User: The target is the FDX-ACB domain of the phenylalanine–tRNA ligase beta subunit from Mycobacterium leprae.

Target sequence: SPFPAVLQDVSLVVSTQVPAQEVQDAIRDGAGELLEDIQLFDVFTGSQIGEDCKSLTFALRFRAPDRTLTEDDASAARDAAVRHAAERVGATLR

Starting minibinder: SLIDEFREALRYLIEQAGLTSEERYAAREVADELTNQAIEKGATAAQMMTMLKIFQRTLERMKARR

Modelled complex:
Amino acid sequence: SPFPAVLQDVSLVVSTQVPAQEVQDAIRDGAGELLEDIQLFDVFTGSQIGEDCKSLTFALRFRAPDRTLTEDDASAARDAAVRHAAERVGATLR
Amino acid sequence: SLIDEFREALRYLIEQAGLTSEERYAAREVADELTNQAIEKGATAAQMMTMLKIFQRTLERMKARR
């Protein structure tokens, strides 16, 4: 696609028992077709996050094949992905 | 194979990073997800090199948080 991407990071907190791949799959499913790429690049544990919880940080790249996305377009897709991950795997936005 | 070399490079970076036990666990989780993605997309060597650079930055971020 010749149209520019919109890049956003998202950090989600889940139980340590939830594999990172399941969280990533939930984000991908929820974000829909505008999500071109997703990359886990940080995992954090500590008392600030909570016992038996971990924070996962993903880099998201959004792109449309036929137009330039606005920040609002990308944010809507990100919000849908977060909502879906909350429903699917109990993720909460950090 | 190329994917086996990628796995070994990730493992080597973890071994050399001087991580705490908690950091090592977190690093392993990122490394496993990178490997899963490389397999899923049929990543090229160039793409795997980019993933290794991302991973190196992750390790530095973990150490910087101390």

All structures and binding effects discussed here are computed, not measured.

In the first round, what does E29Y do in the binder's second helix?

Reply: It is predicted to weaken binding greatly. E29 hydrogen-bonds to the backbone of target A20 and forms a salt bridge with target K54. Tyrosine lies against target A20, L40, V43 and L56 and hydrogen-bonds to K54, but gives up the charge pairing and backbone bond. The binder also shifts, pulling its A26 and V30 off target V43.

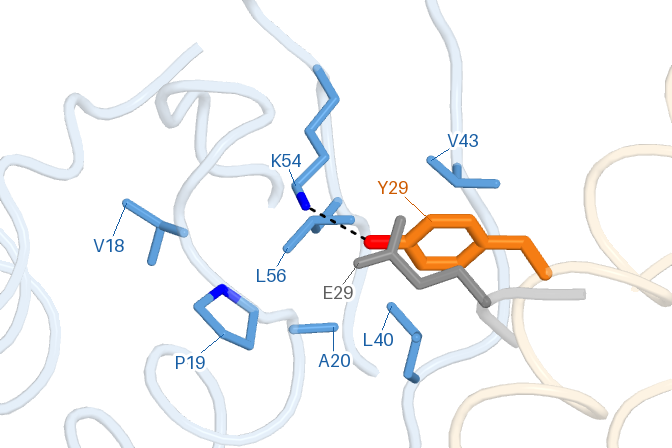
E29Y, with the old side chain gray, the new one orange and target residues blue, including A20, V43 and K54. Each close-up shows one of several predicted models, with close polar atoms joined by dashes; only those that persist from model to model count as bonds in the text.

User: What about M51E, in the third helix?

Reply: That ranks worse. M51 has no stable contact with the target, and glutamate only grazes target Q39, so the contacts leave the drop unexplained.

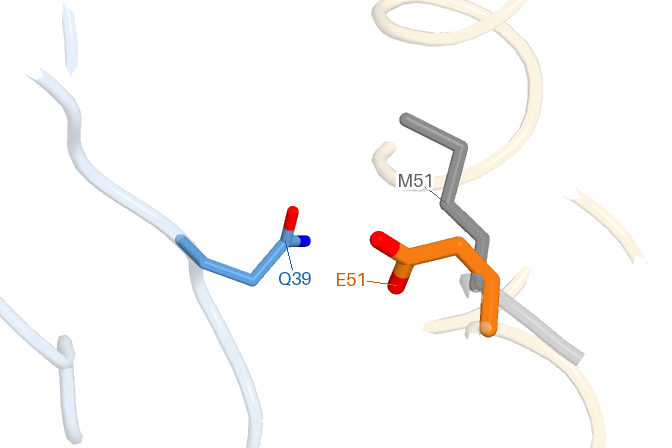
M51E beside target Q39.

User: And R61A, further along that helix?

Reply: The modelled interaction is about as strong as before. Arginine rests against target F41 and D42 and hydrogen-bonds to the F41 backbone, while alanine keeps only the packing on F41. The long, charged side chain seems dispensable, but with no gain, R61 stays.

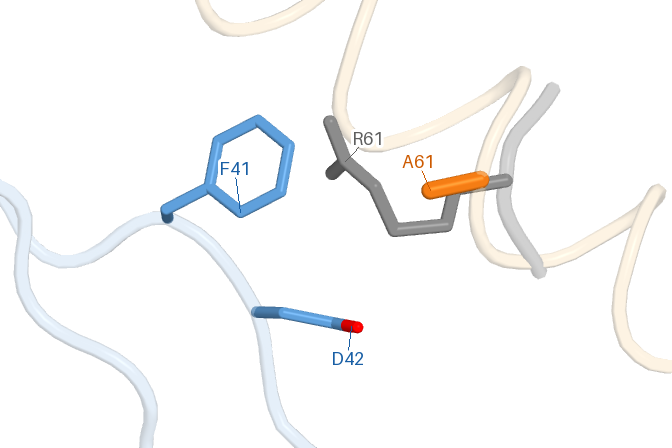
R61A with target F41 and D42.

User: What does reversing a charge with E29R do?

Reply: It is expected to hurt. The binder docks differently, with arginine trading target A20 and K54 for a salt bridge to D42 and a hydrogen bond to the V43 backbone. A positive charge probably sits poorly beside the target's lysine.

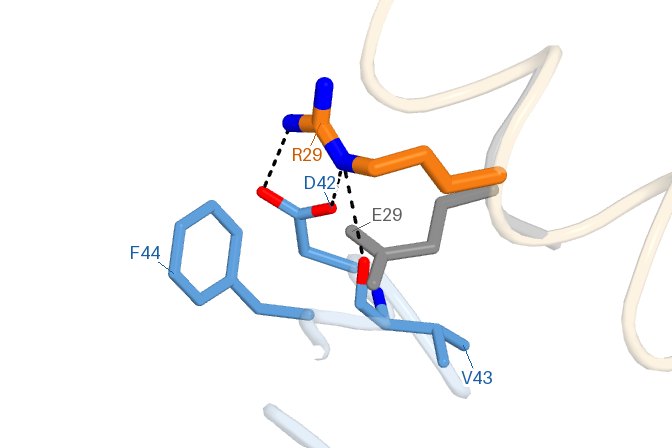
E29R with target D42, V43 and F44, the old binder superimposed on the new pose.

User: How does E33L, in the second helix, fare?

Reply: It ranks about level and is not kept. E33 lies against target Q21, Q24 and L40 and hydrogen-bonds to Q24. Leucine cannot make that bond but packs against target A20, Q24 and L40, suggesting that a nonpolar side chain of similar size can stand in.

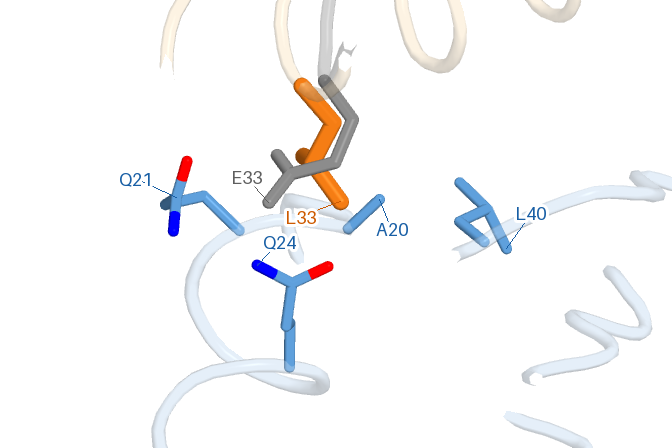
E33L among target A20, Q21, Q24 and L40.

User: And Q37S, one turn on?

Reply: This is predicted to boost binding, and it becomes the working design. The binder's glutamine hydrogen-bonds to target Q24, Q39 and the I38 backbone, whereas serine only brushes them. Binder L34, however, now reaches target Q39. The smaller residue may let the helix settle better, though the contacts do not fully account for the gain.

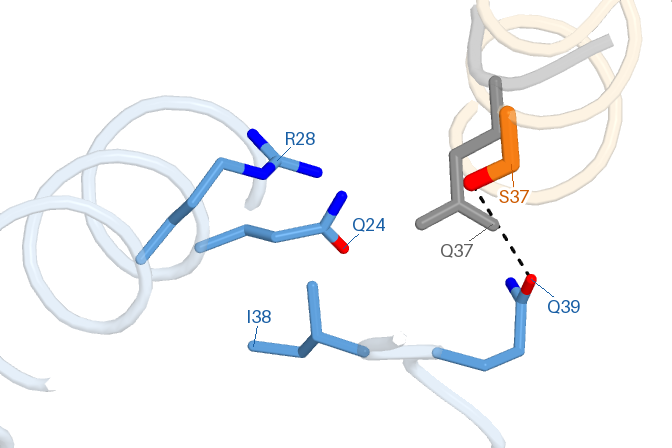
Q37S with target Q24, R28, I38 and Q39.

User: What happens with G42D/I54M, in a loop and the third helix?

Reply: The modelled interaction gets stronger, and both substitutions join the working design. Binder position 42 makes no lasting target contact as either residue. At binder position 54, isoleucine only skims target F41, while the longer, flexible methionine packs against both Q39 and F41. That is a plausible source of the gain, but neither substitution is tested alone.

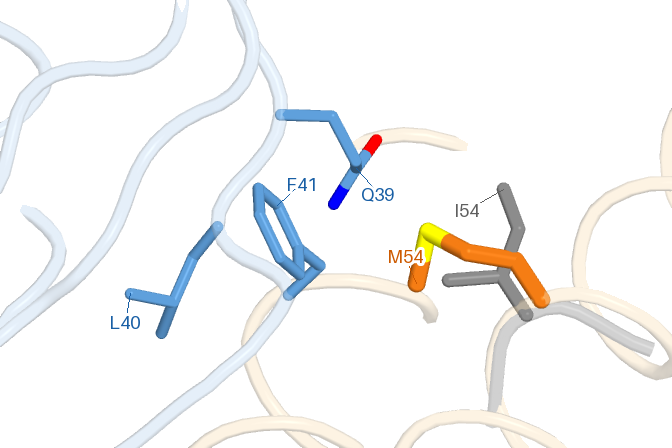
I54M with target Q39, L40 and F41.

User: What does E33W do?

Reply: It ranks far worse. Tryptophan still hydrogen-bonds to target Q24 and spreads over I38, Q39 and L40, but leaves Q21. Nearby, binder V30 comes off target F41, and binder N36 and S37 lose hydrogen bonds to target Q21 and Q39, respectively. Since leucine is tolerated here, bulk is the likely problem.

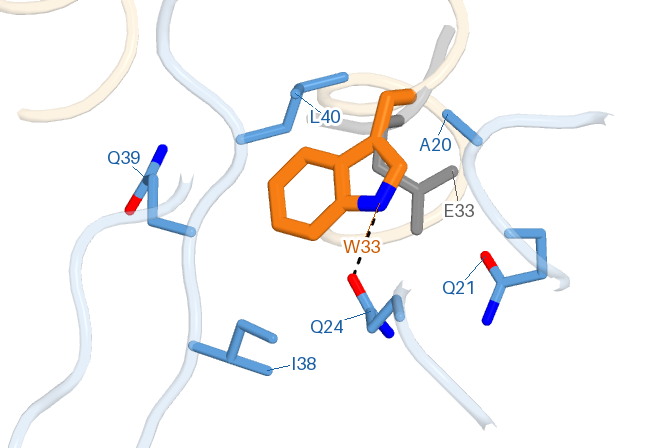
E33W with target Q21, Q24, I38, Q39 and L40.

User: How about E29L?

Reply: Predicted binding diminishes sharply. Leucine can form neither the hydrogen bond to target A20 nor the salt bridge with target K54, and touches V43 instead. Further along the helix, binder N36 loses target Q21, and binder E40 loses its salt bridge with target R28. Nonpolar contact appears a poor replacement for the glutamate.

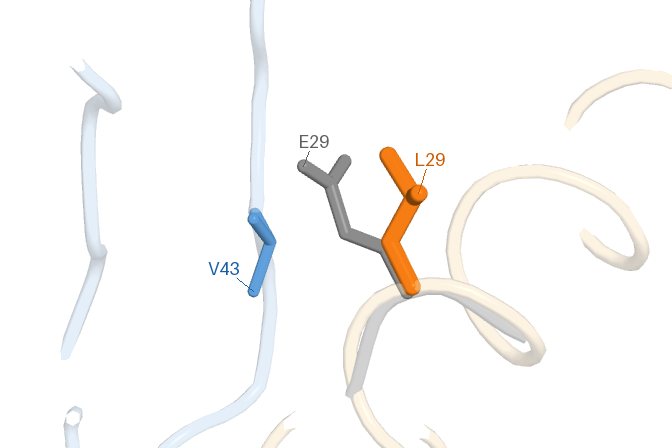
E29L with target V43, the old binder superimposed on the new pose.

User: What comes of R61V?

Reply: It is expected to hurt a great deal. Arginine packs against target F41 in the working design, while valine meets Q39 and F41 in a different binding pose. Alanine is tolerated in an earlier background, so losing the charge is an unlikely explanation. Valine's branching near the backbone, unfavorable in helices, may be responsible.

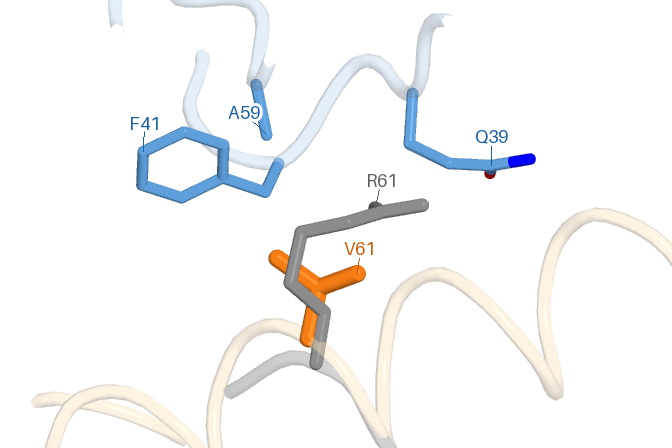
R61V with target Q39, F41 and A59, the old binder superimposed on the new pose.

User: And R65M, near the binder's C-terminus?

Reply: The modelled interaction gets much weaker. Methionine preserves the packing against target F44 but cannot reproduce arginine's salt bridge with target D42, which suggests that the charge pairing matters here.

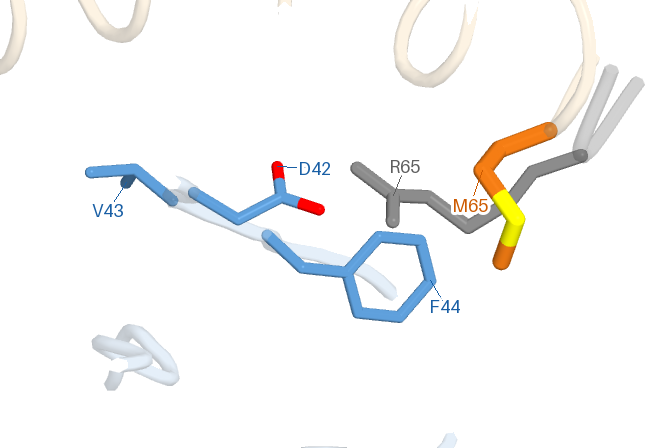
R65M with target D42, V43 and F44.

User: What about E29D/E40F, both in the second helix?

Reply: The pair ranks far worse. In the working design, binder E29 engages target A20 and K54, and binder E40 pairs with target R28. The variant has no reliable predicted pose, so its contacts are unknown, and this round cannot divide the loss between the substitutions.

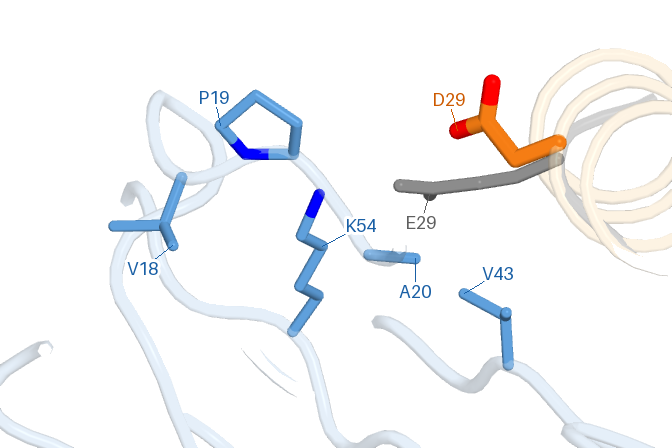
E29D with target A20, V43 and K54, the variant superimposed on the earlier design's pose.

User: And E29D alone?

Reply: It is predicted to weaken binding severely. Aspartate keeps the charge but is one carbon shorter, and apparently cannot reach target A20 or K54, making only glancing contact with L40 and V43. This is enough for a large loss by itself, leaving the effect of E40F unknown.

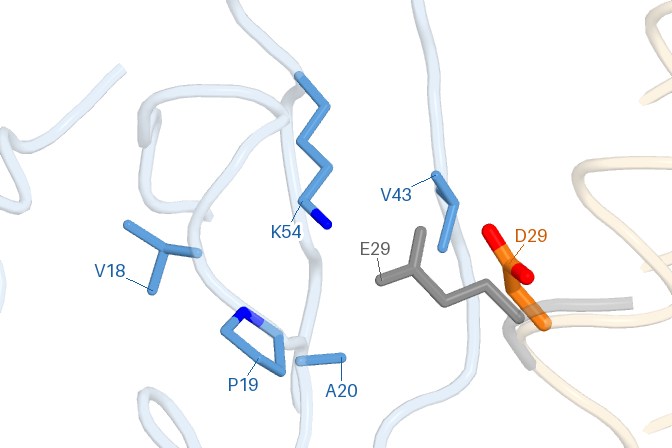
E29D with target V18, P19, A20, V43 and K54.

User: What does N36D do in the same helix?

Reply: It ranks much worse. Asparagine hydrogen-bonds to target Q21, which aspartate hardly touches. Binder E29 also loses its bond to the target A20 backbone, and binder S37 its bond to target Q39. The two side chains are similar in size, so the added charge or the missing hydrogen-bond donor probably matters.

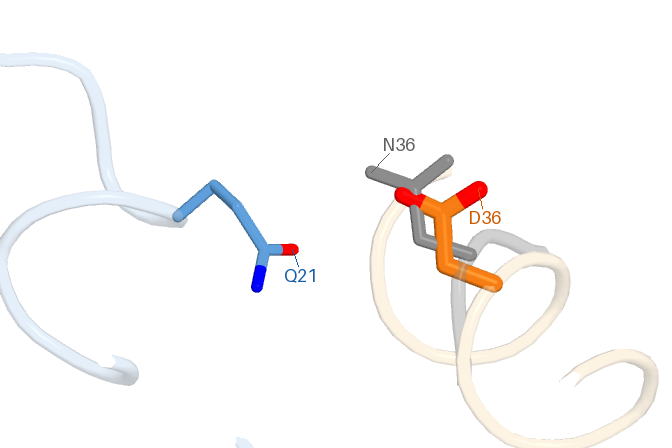
N36D beside target Q21.

User: How does E29Q fare?

Reply: Binding is predicted to diminish greatly, and the pose is too uncertain to assign contacts. Glutamine has glutamate's length but lacks the charge to form a salt bridge with target K54. Together with the aspartate result, this suggests the position needs both reach and negative charge.

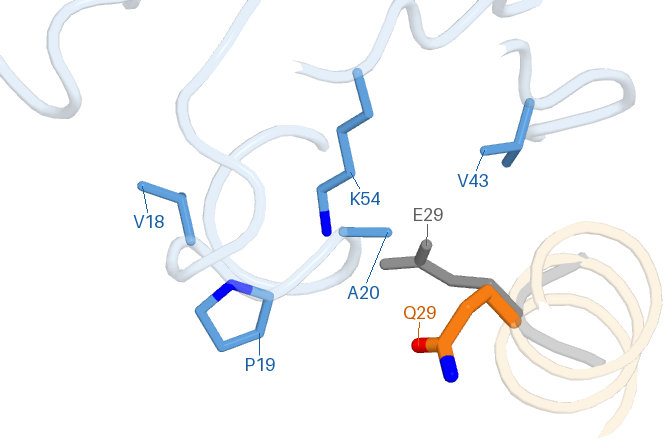
E29Q with target A20, V43 and K54, the variant superimposed on the earlier design's pose.

User: And A26N, earlier in the second helix?

Reply: This is expected to help, and it enters the working design. Asparagine keeps alanine's contact with target V43 and adds a hydrogen bond to T45 in the adjoining loop. Binder E22 also bonds to T45, and binder E33 gains contact with target A20. The polar amide likely helps secure this edge of the interface.

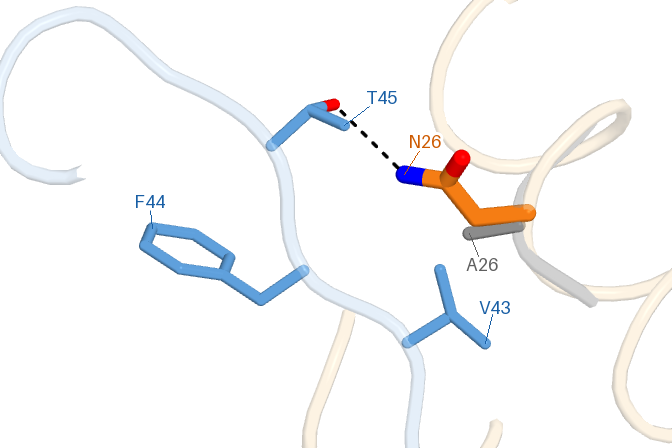
A26N with target V43, F44 and T45.

User: What happens with N26Q/R65A?

Reply: The modelled interaction gets far weaker, with no dependable pose. In the working design, binder N26 contacts target V43 and T45, and binder R65 contacts target D42 and F44. Removing the arginine's charge could contribute, as R65M suggests, but neither substitution is isolated, so glutamine's effect remains open.

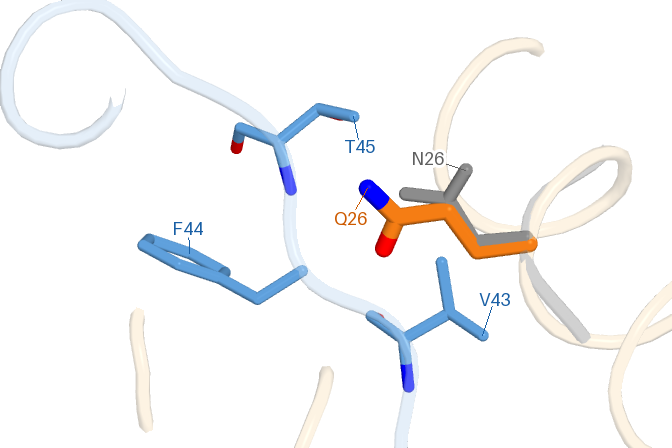
N26Q with target V43, F44 and T45, the variant superimposed on the earlier design's pose.

User: Which design comes out best overall?

Reply: The one carrying A26N/Q37S/G42D/I54M, which ranks far better than the start and has a confidently predicted interface.

Final sequence: SLIDEFREALRYLIEQAGLTSEERYNAREVADELTNSAIEKDATAAQMMTMLKMFQRTLERMKARR

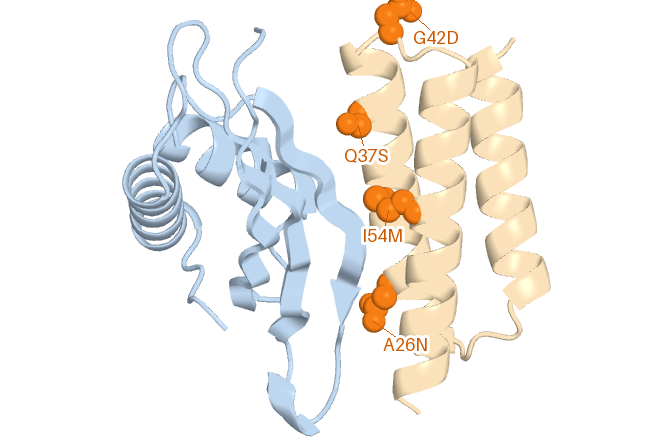
The final complex, with the target pale blue, the binder pale orange and side chains that differ from the start as orange spheres.

User: What does this target want from a binder?

Reply: The predictions favor polar anchors around a packed center, where binder V30, M54 and R61 cover target F41 and its neighbors and binder T58 hydrogen-bonds to the F41 backbone. The clearest preference is glutamate at binder position 29, reaching the target's A20 backbone and K54. Shorter, neutral, nonpolar, aromatic and positive replacements all rank worse.

They also favor binder R65 paired with target D42, neutral N36 facing target Q21, N26 reaching target T45, and a small serine at 37 beside target Q39. Binder M54 is supported only together with binder D42. At the rim, binder E40 and K41 pair with target R28 and D37, respectively, though neither is tested alone.

Binder position 33 accepts glutamate or leucine, and position 61 arginine or alanine. The predictions argue against tryptophan at 33, aspartate at 36, glutamate at 51, valine at 61, and giving up the salt bridges at 29 or 65 for nonpolar contact.